# Mutating a nanobody against a Bacillaceae anti-anti-sigma factor

The target is an anti-anti-sigma factor from Bacillaceae, with the sequence: MSLTVNKKVKGKTLILKVKGVLDISTVHVIASYLKEIDHIETLIFDLSDLELIDSTGIGTILNAIYLSQEKHISN

The starting binder is a nanobody, numbered sequentially along its chain: QVKLEESGGGSVQTGGSLRLTCAASGRIDDNYIVGWFRQAPGKEREFVSGIVLVNDVAGYADSVKGRFTISRDNAKNTVDLQMNSLKPEDTAIYYCAAFNTKYIDLSKPDQIYWGQGTQVTVSS

Here is the predicted structure of the unmutated complex.
Amino acid sequence: MSLTVNKKVKGKTLILKVKGVLDISTVHVIASYLKEIDHIETLIFDLSDLELIDSTGIGTILNAIYLSQEKHISN
Amino acid sequence: QVKLEESGGGSVQTGGSLRLTCAASGRIDDNYIVGWFRQAPGKEREFVSGIVLVNDVAGYADSVKGRFTISRDNAKNTVDLQMNSLKPEDTAIYYCAAFNTKYIDLSKPDQIYWGQGTQVTVSS
């Protein structure tokens, strides 16, 4: 039902610890952090507390993998 | 380095079952998601199912929920897709993919390991 994301920035590394449900109703939380990634070189998803994921949730993680100046994949 | 090889594809009639296996050479650790994708002729590759290796949480495309089951065999280092109640619209090349969710280097293109694909054909 709910998603908690703990954000930590260390140097040029963004760490997102994801707890709960990552689905169509909650992916916007992850997407908002991905919009502000201008000076980040490394992204880490900690999914150890994830409880549920659907295809939209998987797609959001894939979009993060494709983040570059030349690629943009809608969530 | 991860190399993936799919097996288990073939031809079946509507209502039949197939089990696909994705075998990894080399170790896939808990930082990965392993997924199945498919591509039908003239269509783009689409997500089918994925499993988060740190806790075995699985996700499914709506079109396959209740019919397909993804599972992990850690001892064999495989991820399997059990496909039941197959329909002609499931006909596609099925690809296994592994992608690391930790240490995503945002300066590099595509960091997904893909298998070569296995054909699934479902006839009416």

The site combines a strand, Thr42 to Asp46 of the target, with its flanking loops and a hydrophobic helical face bearing Ile58, Ile61, Leu62 and Ile65. The binder's CDR3 hydrogen-bonds to the backbone of target Glu41, Leu43 and Phe45 while laying side chains against the helix. CDR2 covers the target loop from Leu47 to Ile53, and binder Ile33, Phe37 and Phe47 add helical contacts.

Every structure here is a model, and every effect on binding is computed rather than measured. Each candidate is made by mutating the best binder so far, the incumbent, and is compared with it.

## Phenylalanine 99 to tryptophan, lysine 102 to arginine, aspartate 105 to arginine

This candidate ranks about level with the starting design, which remains the incumbent. In CDR3, the larger ring of Trp99 keeps target Leu62 and Ile65 but exchanges Ile61 for Ile58. Arg102 adds a salt bridge to target Asp46, and Arg105 gains a backbone hydrogen bond with target Ser68. Binder Tyr103, however, loses its contact with target Ile44, and the new interactions bring no net benefit.

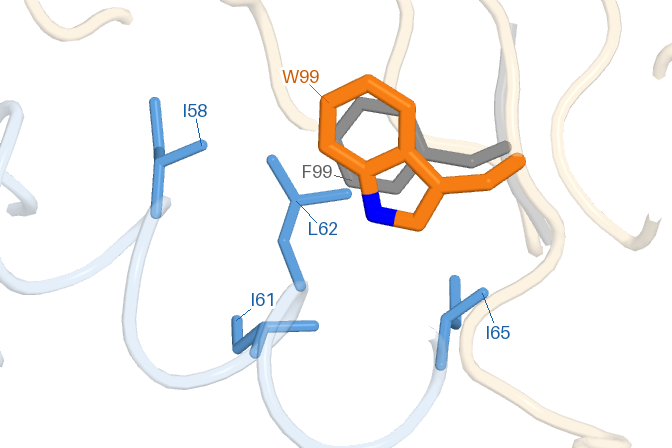
Phenylalanine 99 to tryptophan beside target Ile58, Ile61, Leu62 and Ile65, with the old side chain gray, the new one orange and the target's residues blue. In every panel, a dashed line is a polar contact in that particular model; the text counts only contacts that most of the models share.

## Valine 57 to isoleucine, isoleucine 104 to phenylalanine, aspartate 105 to glutamine

The candidate is predicted to bind more weakly and is dropped. In CDR2, Ile57 keeps target Glu51 and Leu52 but loses Leu50 and Ile53. Phe104 retains its backbone bond to target Leu43, yet trades contact with Phe45 for Gln69, while Gln105 stays peripheral. Both enlarged hydrophobic side chains give up nonpolar partners, suggesting that the smaller originals fit better.

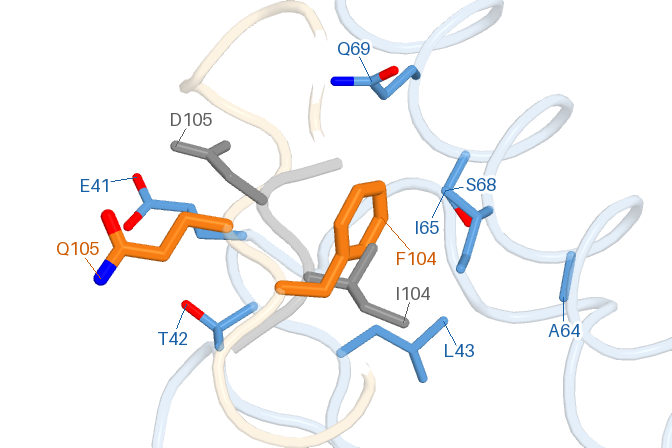
Isoleucine 104 to phenylalanine and aspartate 105 to glutamine, with target Glu41, Leu43, Ile65 and Gln69.

## Phenylalanine 99 to tryptophan, lysine 102 to methionine, serine 107 to glycine

These mutations are predicted to boost binding, and all three pass into a new incumbent. Trp99 again reaches target Ile58 in place of Ile61. Met102 lies across target Ile44 and Asp46, whereas lysine contacted only Ile44. Gly107 grazes target Ser68 and His72 as well as Glu41, and its flexibility may let the loop settle near the helix. Since Trp99 also appeared in a neutral candidate, it cannot simply be given the credit.

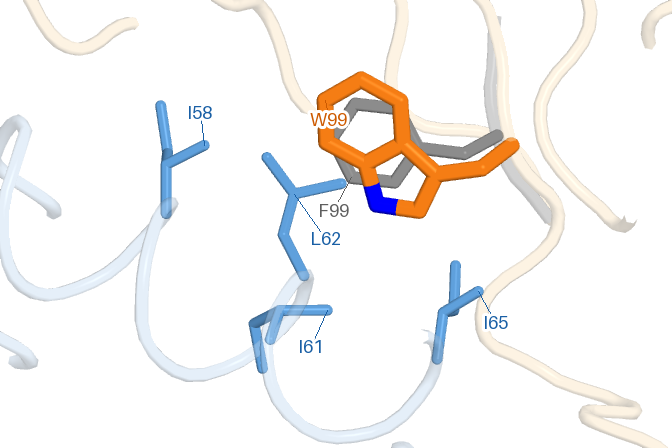
Phenylalanine 99 to tryptophan among target Ile58, Ile61, Leu62 and Ile65.

## Threonine 101 to valine, methionine 102 to glutamine

Predicted binding is essentially unchanged, so the incumbent stays. Valine, similar in shape to threonine, preserves the backbone bond to target Phe45 and adds nonpolar contact with that residue. Gln102 only brushes the strand, losing methionine's hold on target Ile44 and Asp46. The gain and loss may cancel.

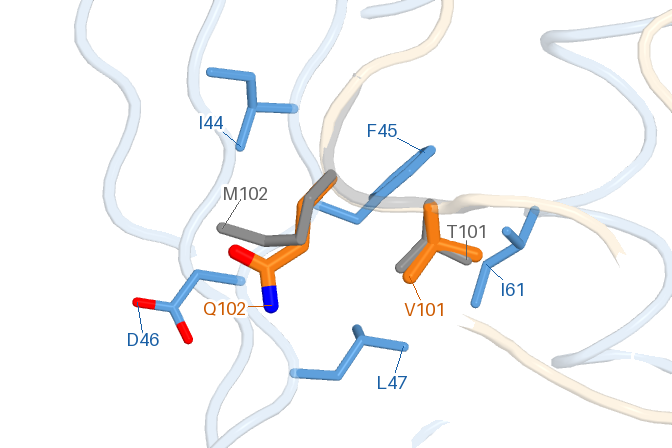
Threonine 101 to valine and methionine 102 to glutamine, near target Ile44, Phe45, Asp46 and Leu47.

## Isoleucine 33 to asparagine, glycine 50 to phenylalanine, glycine 59 to glutamine

This candidate ranks far lower and is discarded. No reliable complex emerges, so only the old contacts offer clues. Ile33, in CDR1, rests on target Leu47 and Ile61, unpromising neighbors for a polar amide. Both CDR2 glycines lie near target Ile58, where added side chains may find no room.

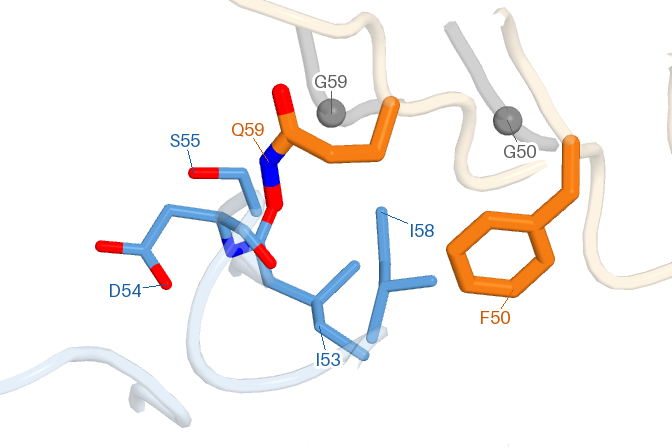
Glycine 50 to phenylalanine and glycine 59 to glutamine, with target Ile53, Asp54, Ser55 and Ile58.

## Valine 57 to threonine, threonine 101 to isoleucine, leucine 106 to glycine

A much weaker binder is expected, and the incumbent is retained. The model cannot place this candidate with confidence. Glycine removes a side chain that contacted target Ile37, Ile40, Glu41, Leu43 and Ser68, probably vacating a largely hydrophobic niche. Thr57 brings a hydroxyl to the patch around target Leu50 and Leu52, and Ile101 adds bulk beside the strand. Any of these could contribute.

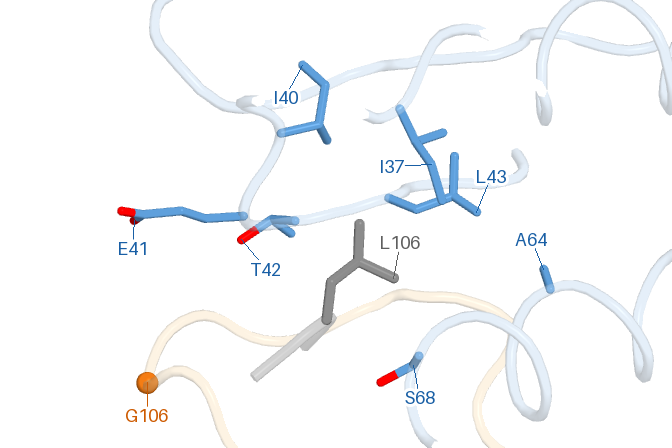
Leucine 106 to glycine, laid onto the earlier design's pose, with target Ile37, Ile40, Glu41 and Leu43.

## Tyrosine 103 to aspartate, aspartate 105 to arginine

The candidate is predicted to bind more tightly and becomes the incumbent. The contacts do not explain why. Asp103 gives up tyrosine's packing against target Ile44, Arg105 only skims target Glu41, Thr42 and Ser68, and binder Leu106 and Lys108 each lose an interaction. Replacing a negative charge with a positive one near target Glu41 could help, although no salt bridge appears and Arg105 earlier belonged to a neutral candidate.

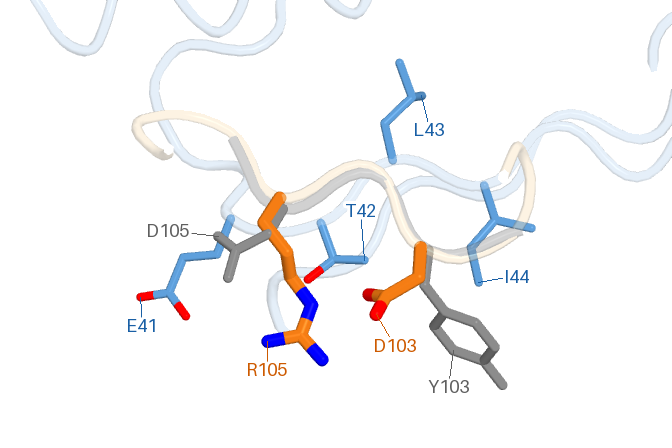
Tyrosine 103 to aspartate and aspartate 105 to arginine, along target Glu41, Thr42, Leu43 and Ile44.

## Threonine 101 to isoleucine, isoleucine 104 to leucine

This pair is predicted to diminish binding sharply and is not kept. Leu104 has the same partners as isoleucine, target Leu43, Phe45 and Ile65. Ile101 packs against target Phe45 and Leu47 but lacks the hydroxyl that bonded to the Phe45 backbone. Because valine was tolerated here, size seems a likelier problem than the missing hydroxyl. Binder Ile33 and Met102 lose contact with target Leu47 and Asp46, respectively, consistent with crowding, though altered branching at 104 may also matter.

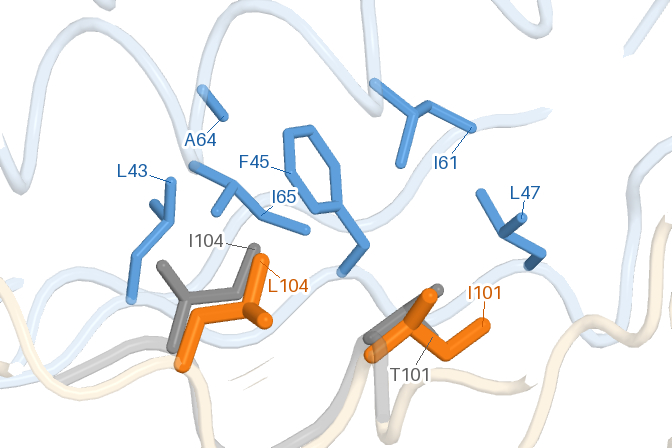
Threonine 101 to isoleucine and isoleucine 104 to leucine, with target Leu43, Phe45, Leu47 and Ile65.

## Methionine 102 to arginine, leucine 106 to isoleucine, lysine 108 to arginine

The candidate is expected to be a stronger binder and takes over as incumbent. Arg102 keeps methionine's contacts with target Ile44 and Asp46 and adds a salt bridge to the latter. Ile106 retains leucine's partners and also reaches target Lys71, while Arg108 remains marginal.

Elsewhere, binder Val54 gains contact with target Leu47, Arg105 with target Thr42, and Gln111 a backbone hydrogen bond with target Gln69. The Thr101 hydroxyl loses its bond. The salt bridge brought no net gain in the first candidate, so the benefit may depend on the combination.

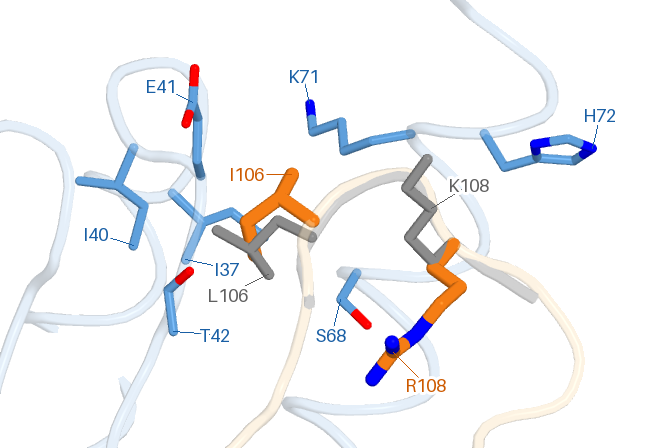
Leucine 106 to isoleucine and lysine 108 to arginine, with target Ile37, Ile40, Ser68, Lys71 and His72.

## Arginine 102 to leucine, arginine 108 to lysine, proline 109 to alanine

Binding is predicted to weaken, and the incumbent stands. Leu102 still covers target Ile44 but cannot pair with the charge of Asp46. Neither Lys108 nor Ala109 reaches target His72, against which proline had packed. Losses at both the strand and the helix plausibly account for the decline.

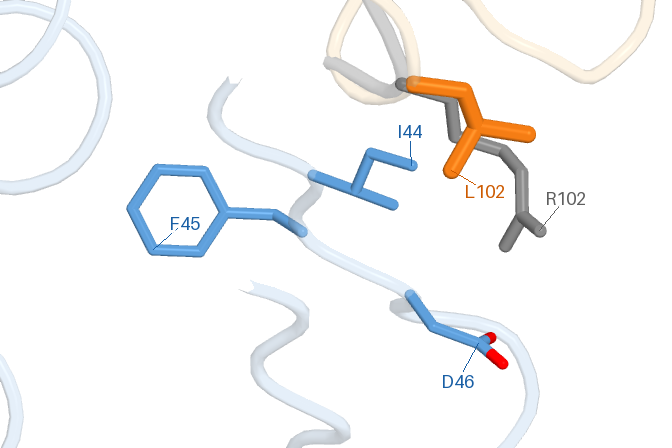
Arginine 102 to leucine beside target Ile44, Phe45 and Asp46.

## Tryptophan 99 to phenylalanine, threonine 101 to valine, isoleucine 106 to leucine

The candidate ranks lower and is set aside. Phe99 returns from target Ile58 to Ile61, Val101 packs against target Phe45 instead of Leu47, and Leu106 falls short of target Lys71. Binder Arg102 also loses its packing on target Asp46. As Val101 previously appeared without penalty, the two reversions are the likelier causes, but neither is isolated.

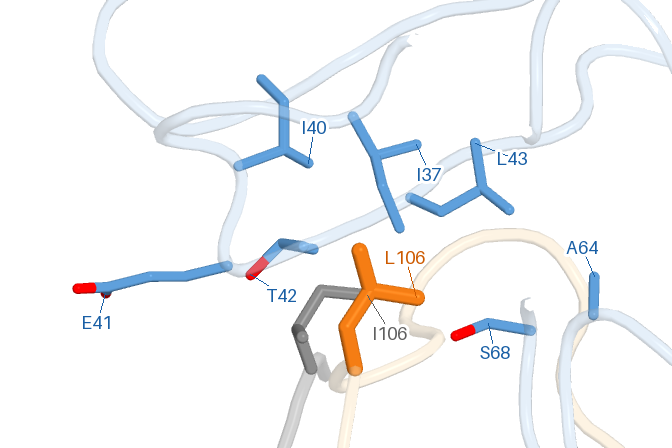
Isoleucine 106 to leucine among target Ile37, Ile40, Glu41 and Ser68.

## Arginine 108 to serine, proline 109 to glutamate, glutamine 111 to tyrosine

This candidate is predicted to bind far more weakly and goes no further. Tyr111 loses both of glutamine's hydrogen bonds, to target Ser68 and Gln69. Glu109 abandons proline's contact with target His72, and Ser108 stays at the margin. This stretch of CDR3 appears to need its polar links to the helix, and perhaps proline's rigidity.

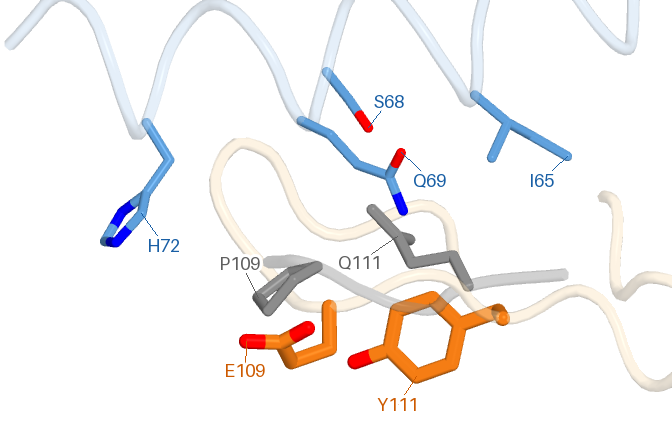
Proline 109 to glutamate and glutamine 111 to tyrosine, facing target Ser68, Gln69 and His72.

## Valine 57 to tryptophan, arginine 105 to threonine, isoleucine 106 to lysine

A large loss of binding is predicted, leaving the incumbent in place. With no dependable model of the complex, the causes remain conjectural. Tryptophan may be too large for valine's seat against target Leu50 to Ile53, and Lys106 would bring a charge toward target Ile37 and Ile40. Thr105 replaces an arginine that rested on target Thr42.

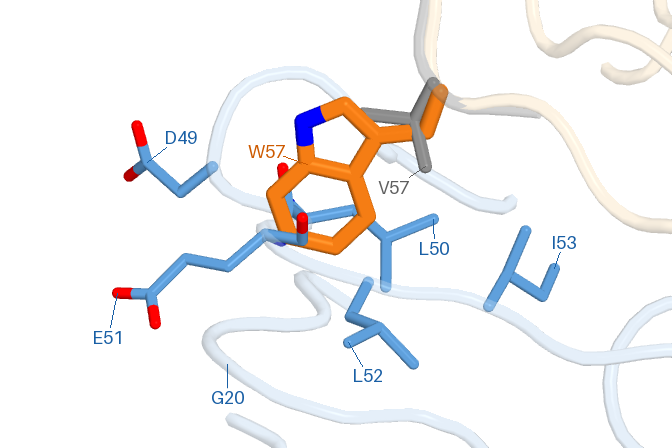
Valine 57 to tryptophan, laid onto the earlier design's pose, with target Leu50, Glu51, Leu52 and Ile53.

## Alanine 58 to isoleucine, aspartate 103 to valine, arginine 108 to leucine

These mutations are predicted to diminish binding and are dropped. All three positions are peripheral before and after, lying near target Ile53, Leu43 and His72, respectively, so the added hydrophobicity buys no real packing. Binder Ile33 shifts from target Ile61 to Ile58, and Arg105 loses target Thr42, but the contacts give no clear cause.

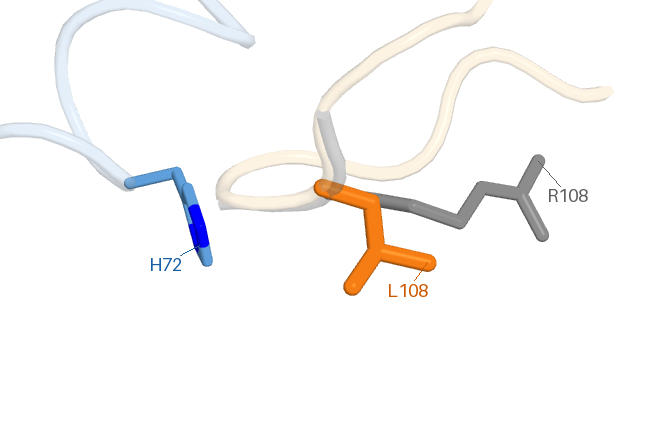
Arginine 108 to leucine near target His72.

## Arginine 102 to lysine, isoleucine 106 to leucine

A weaker binder is expected, so neither mutation is carried forward. Lys102 keeps its charge and its contacts with target Ile44 and Asp46, yet forms no salt bridge. Leu106 again misses target Lys71, and binder Gln111 loses its bond with target Gln69. Even between close chemical relatives, reach and shape appear to matter.

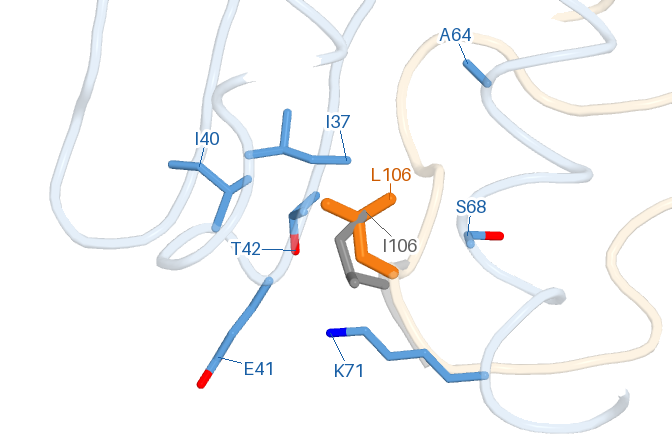
Isoleucine 106 to leucine, with target Ile37, Ile40, Ser68 and Lys71.

## Alanine 58 to aspartate, threonine 101 to isoleucine, isoleucine 112 to phenylalanine

The candidate ranks much lower and is rejected. Asp58 stays at the edge, near target Ile53, and Phe112 adds target Leu62 to its contacts with Ile65 and Tyr66. Ile101 gains target Phe45, but binder Ile33 and Val54 both lose target Leu47, and Arg102 loses its packing on target Asp46. The recurring pattern suggests that isoleucine at 101 displaces its neighbors.

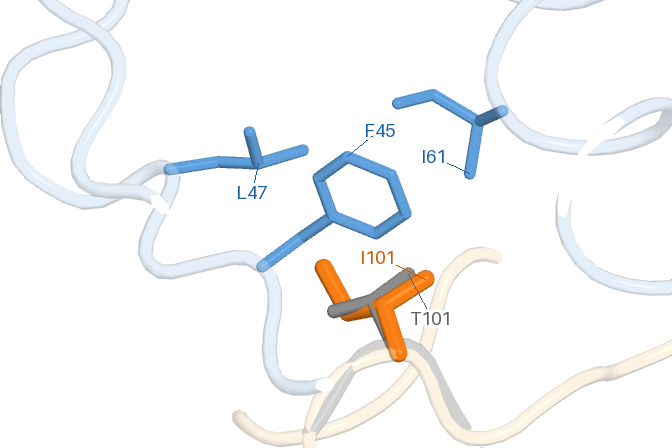
Threonine 101 to isoleucine beside target Phe45, Leu47 and Ile61.

## Alanine 58 to valine, threonine 101 to glutamate, isoleucine 106 to phenylalanine

Much weaker binding is predicted, and the incumbent is unchanged. The contacts reveal little: Val58 remains peripheral, Phe106 keeps all of isoleucine's partners, and Glu101 preserves the backbone bond. Glutamate does press against target Phe45 and Leu47, however, and burying a charge there is likely to be costly. The ring at 106 may also fit poorly.

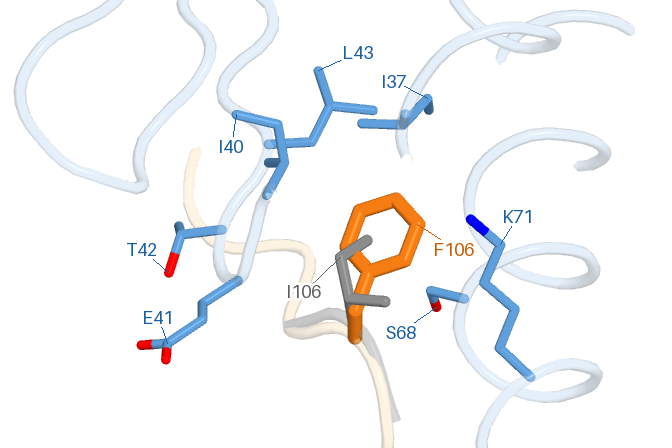
Isoleucine 106 to phenylalanine among target Ile37, Ile40, Ser68 and Lys71.

## Tryptophan 99 to isoleucine, arginine 102 to lysine, proline 109 to valine

This candidate is expected to be a weaker binder and is not adopted. Ile99 keeps target Leu62 and Ile65 but no longer spans to Ile58. Lys102 loses both packing and salt bridge with target Asp46, while Val109 preserves contact with target His72. The shorter reach at 99 and 102 is a plausible cause.

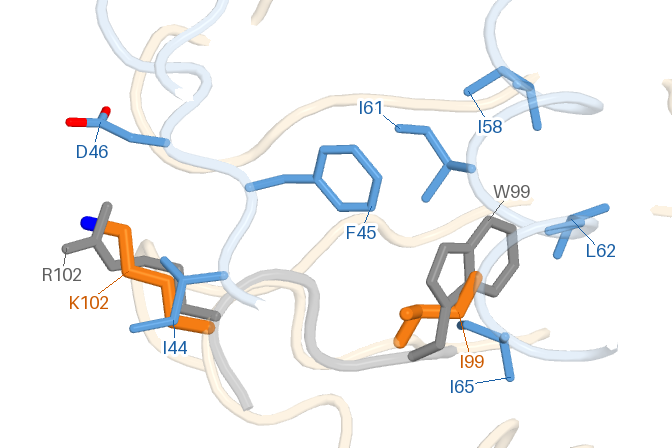
Tryptophan 99 to isoleucine and arginine 102 to lysine, with target Ile44, Asp46, Ile58, Leu62 and Ile65.

## The resulting design and what the target favors

The best design overall is the incumbent, with the sequence: QVKLEESGGGSVQTGGSLRLTCAASGRIDDNYIVGWFRQAPGKEREFVSGIVLVNDVAGYADSVKGRFTISRDNAKNTVDLQMNSLKPEDTAIYYCAAWNTRDIRIGRPDQIYWGQGTQVTVSS

It ranks far higher than the start, and its interface is predicted with confidence. Its seven mutations all lie in CDR3: Trp99, Arg102, Asp103, Arg105, Ile106, Gly107 and Arg108.

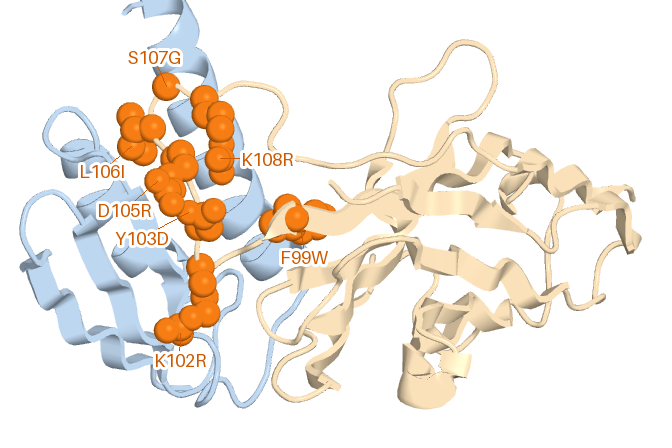
The final complex, with the target pale blue, the binder pale orange and the side chains that differ from the start as orange spheres.

The predictions favor a CDR3 whose backbone pairs with target Glu41, Leu43 and Phe45 through binder positions 106, 104 and 101. Although the mutations were tested only in groups, they point to a compact, uncharged residue at 101, isoleucine at 104 and 106 for the hydrophobic surfaces beside the strand, and arginine at 102 to reach target Asp46.

Along the helix, the models favor a large aromatic at binder position 99, spanning target Ile58 to Ile65, with Ile112 alongside. Binder Gly107, Pro109 and Gln111 supply hydrogen bonds and packing from target Ser68 to His72. Outside CDR3, they favor keeping binder Ile33 and Val57 hydrophobic and modest in size, and positions 50 and 59 as glycine.

The changes to avoid, on these predictions, are extra bulk at binder positions 57, 101 and 104, charge at 101 or 106, removal of the side chain at 106, and added hydrophobicity at peripheral positions that have little to pack against.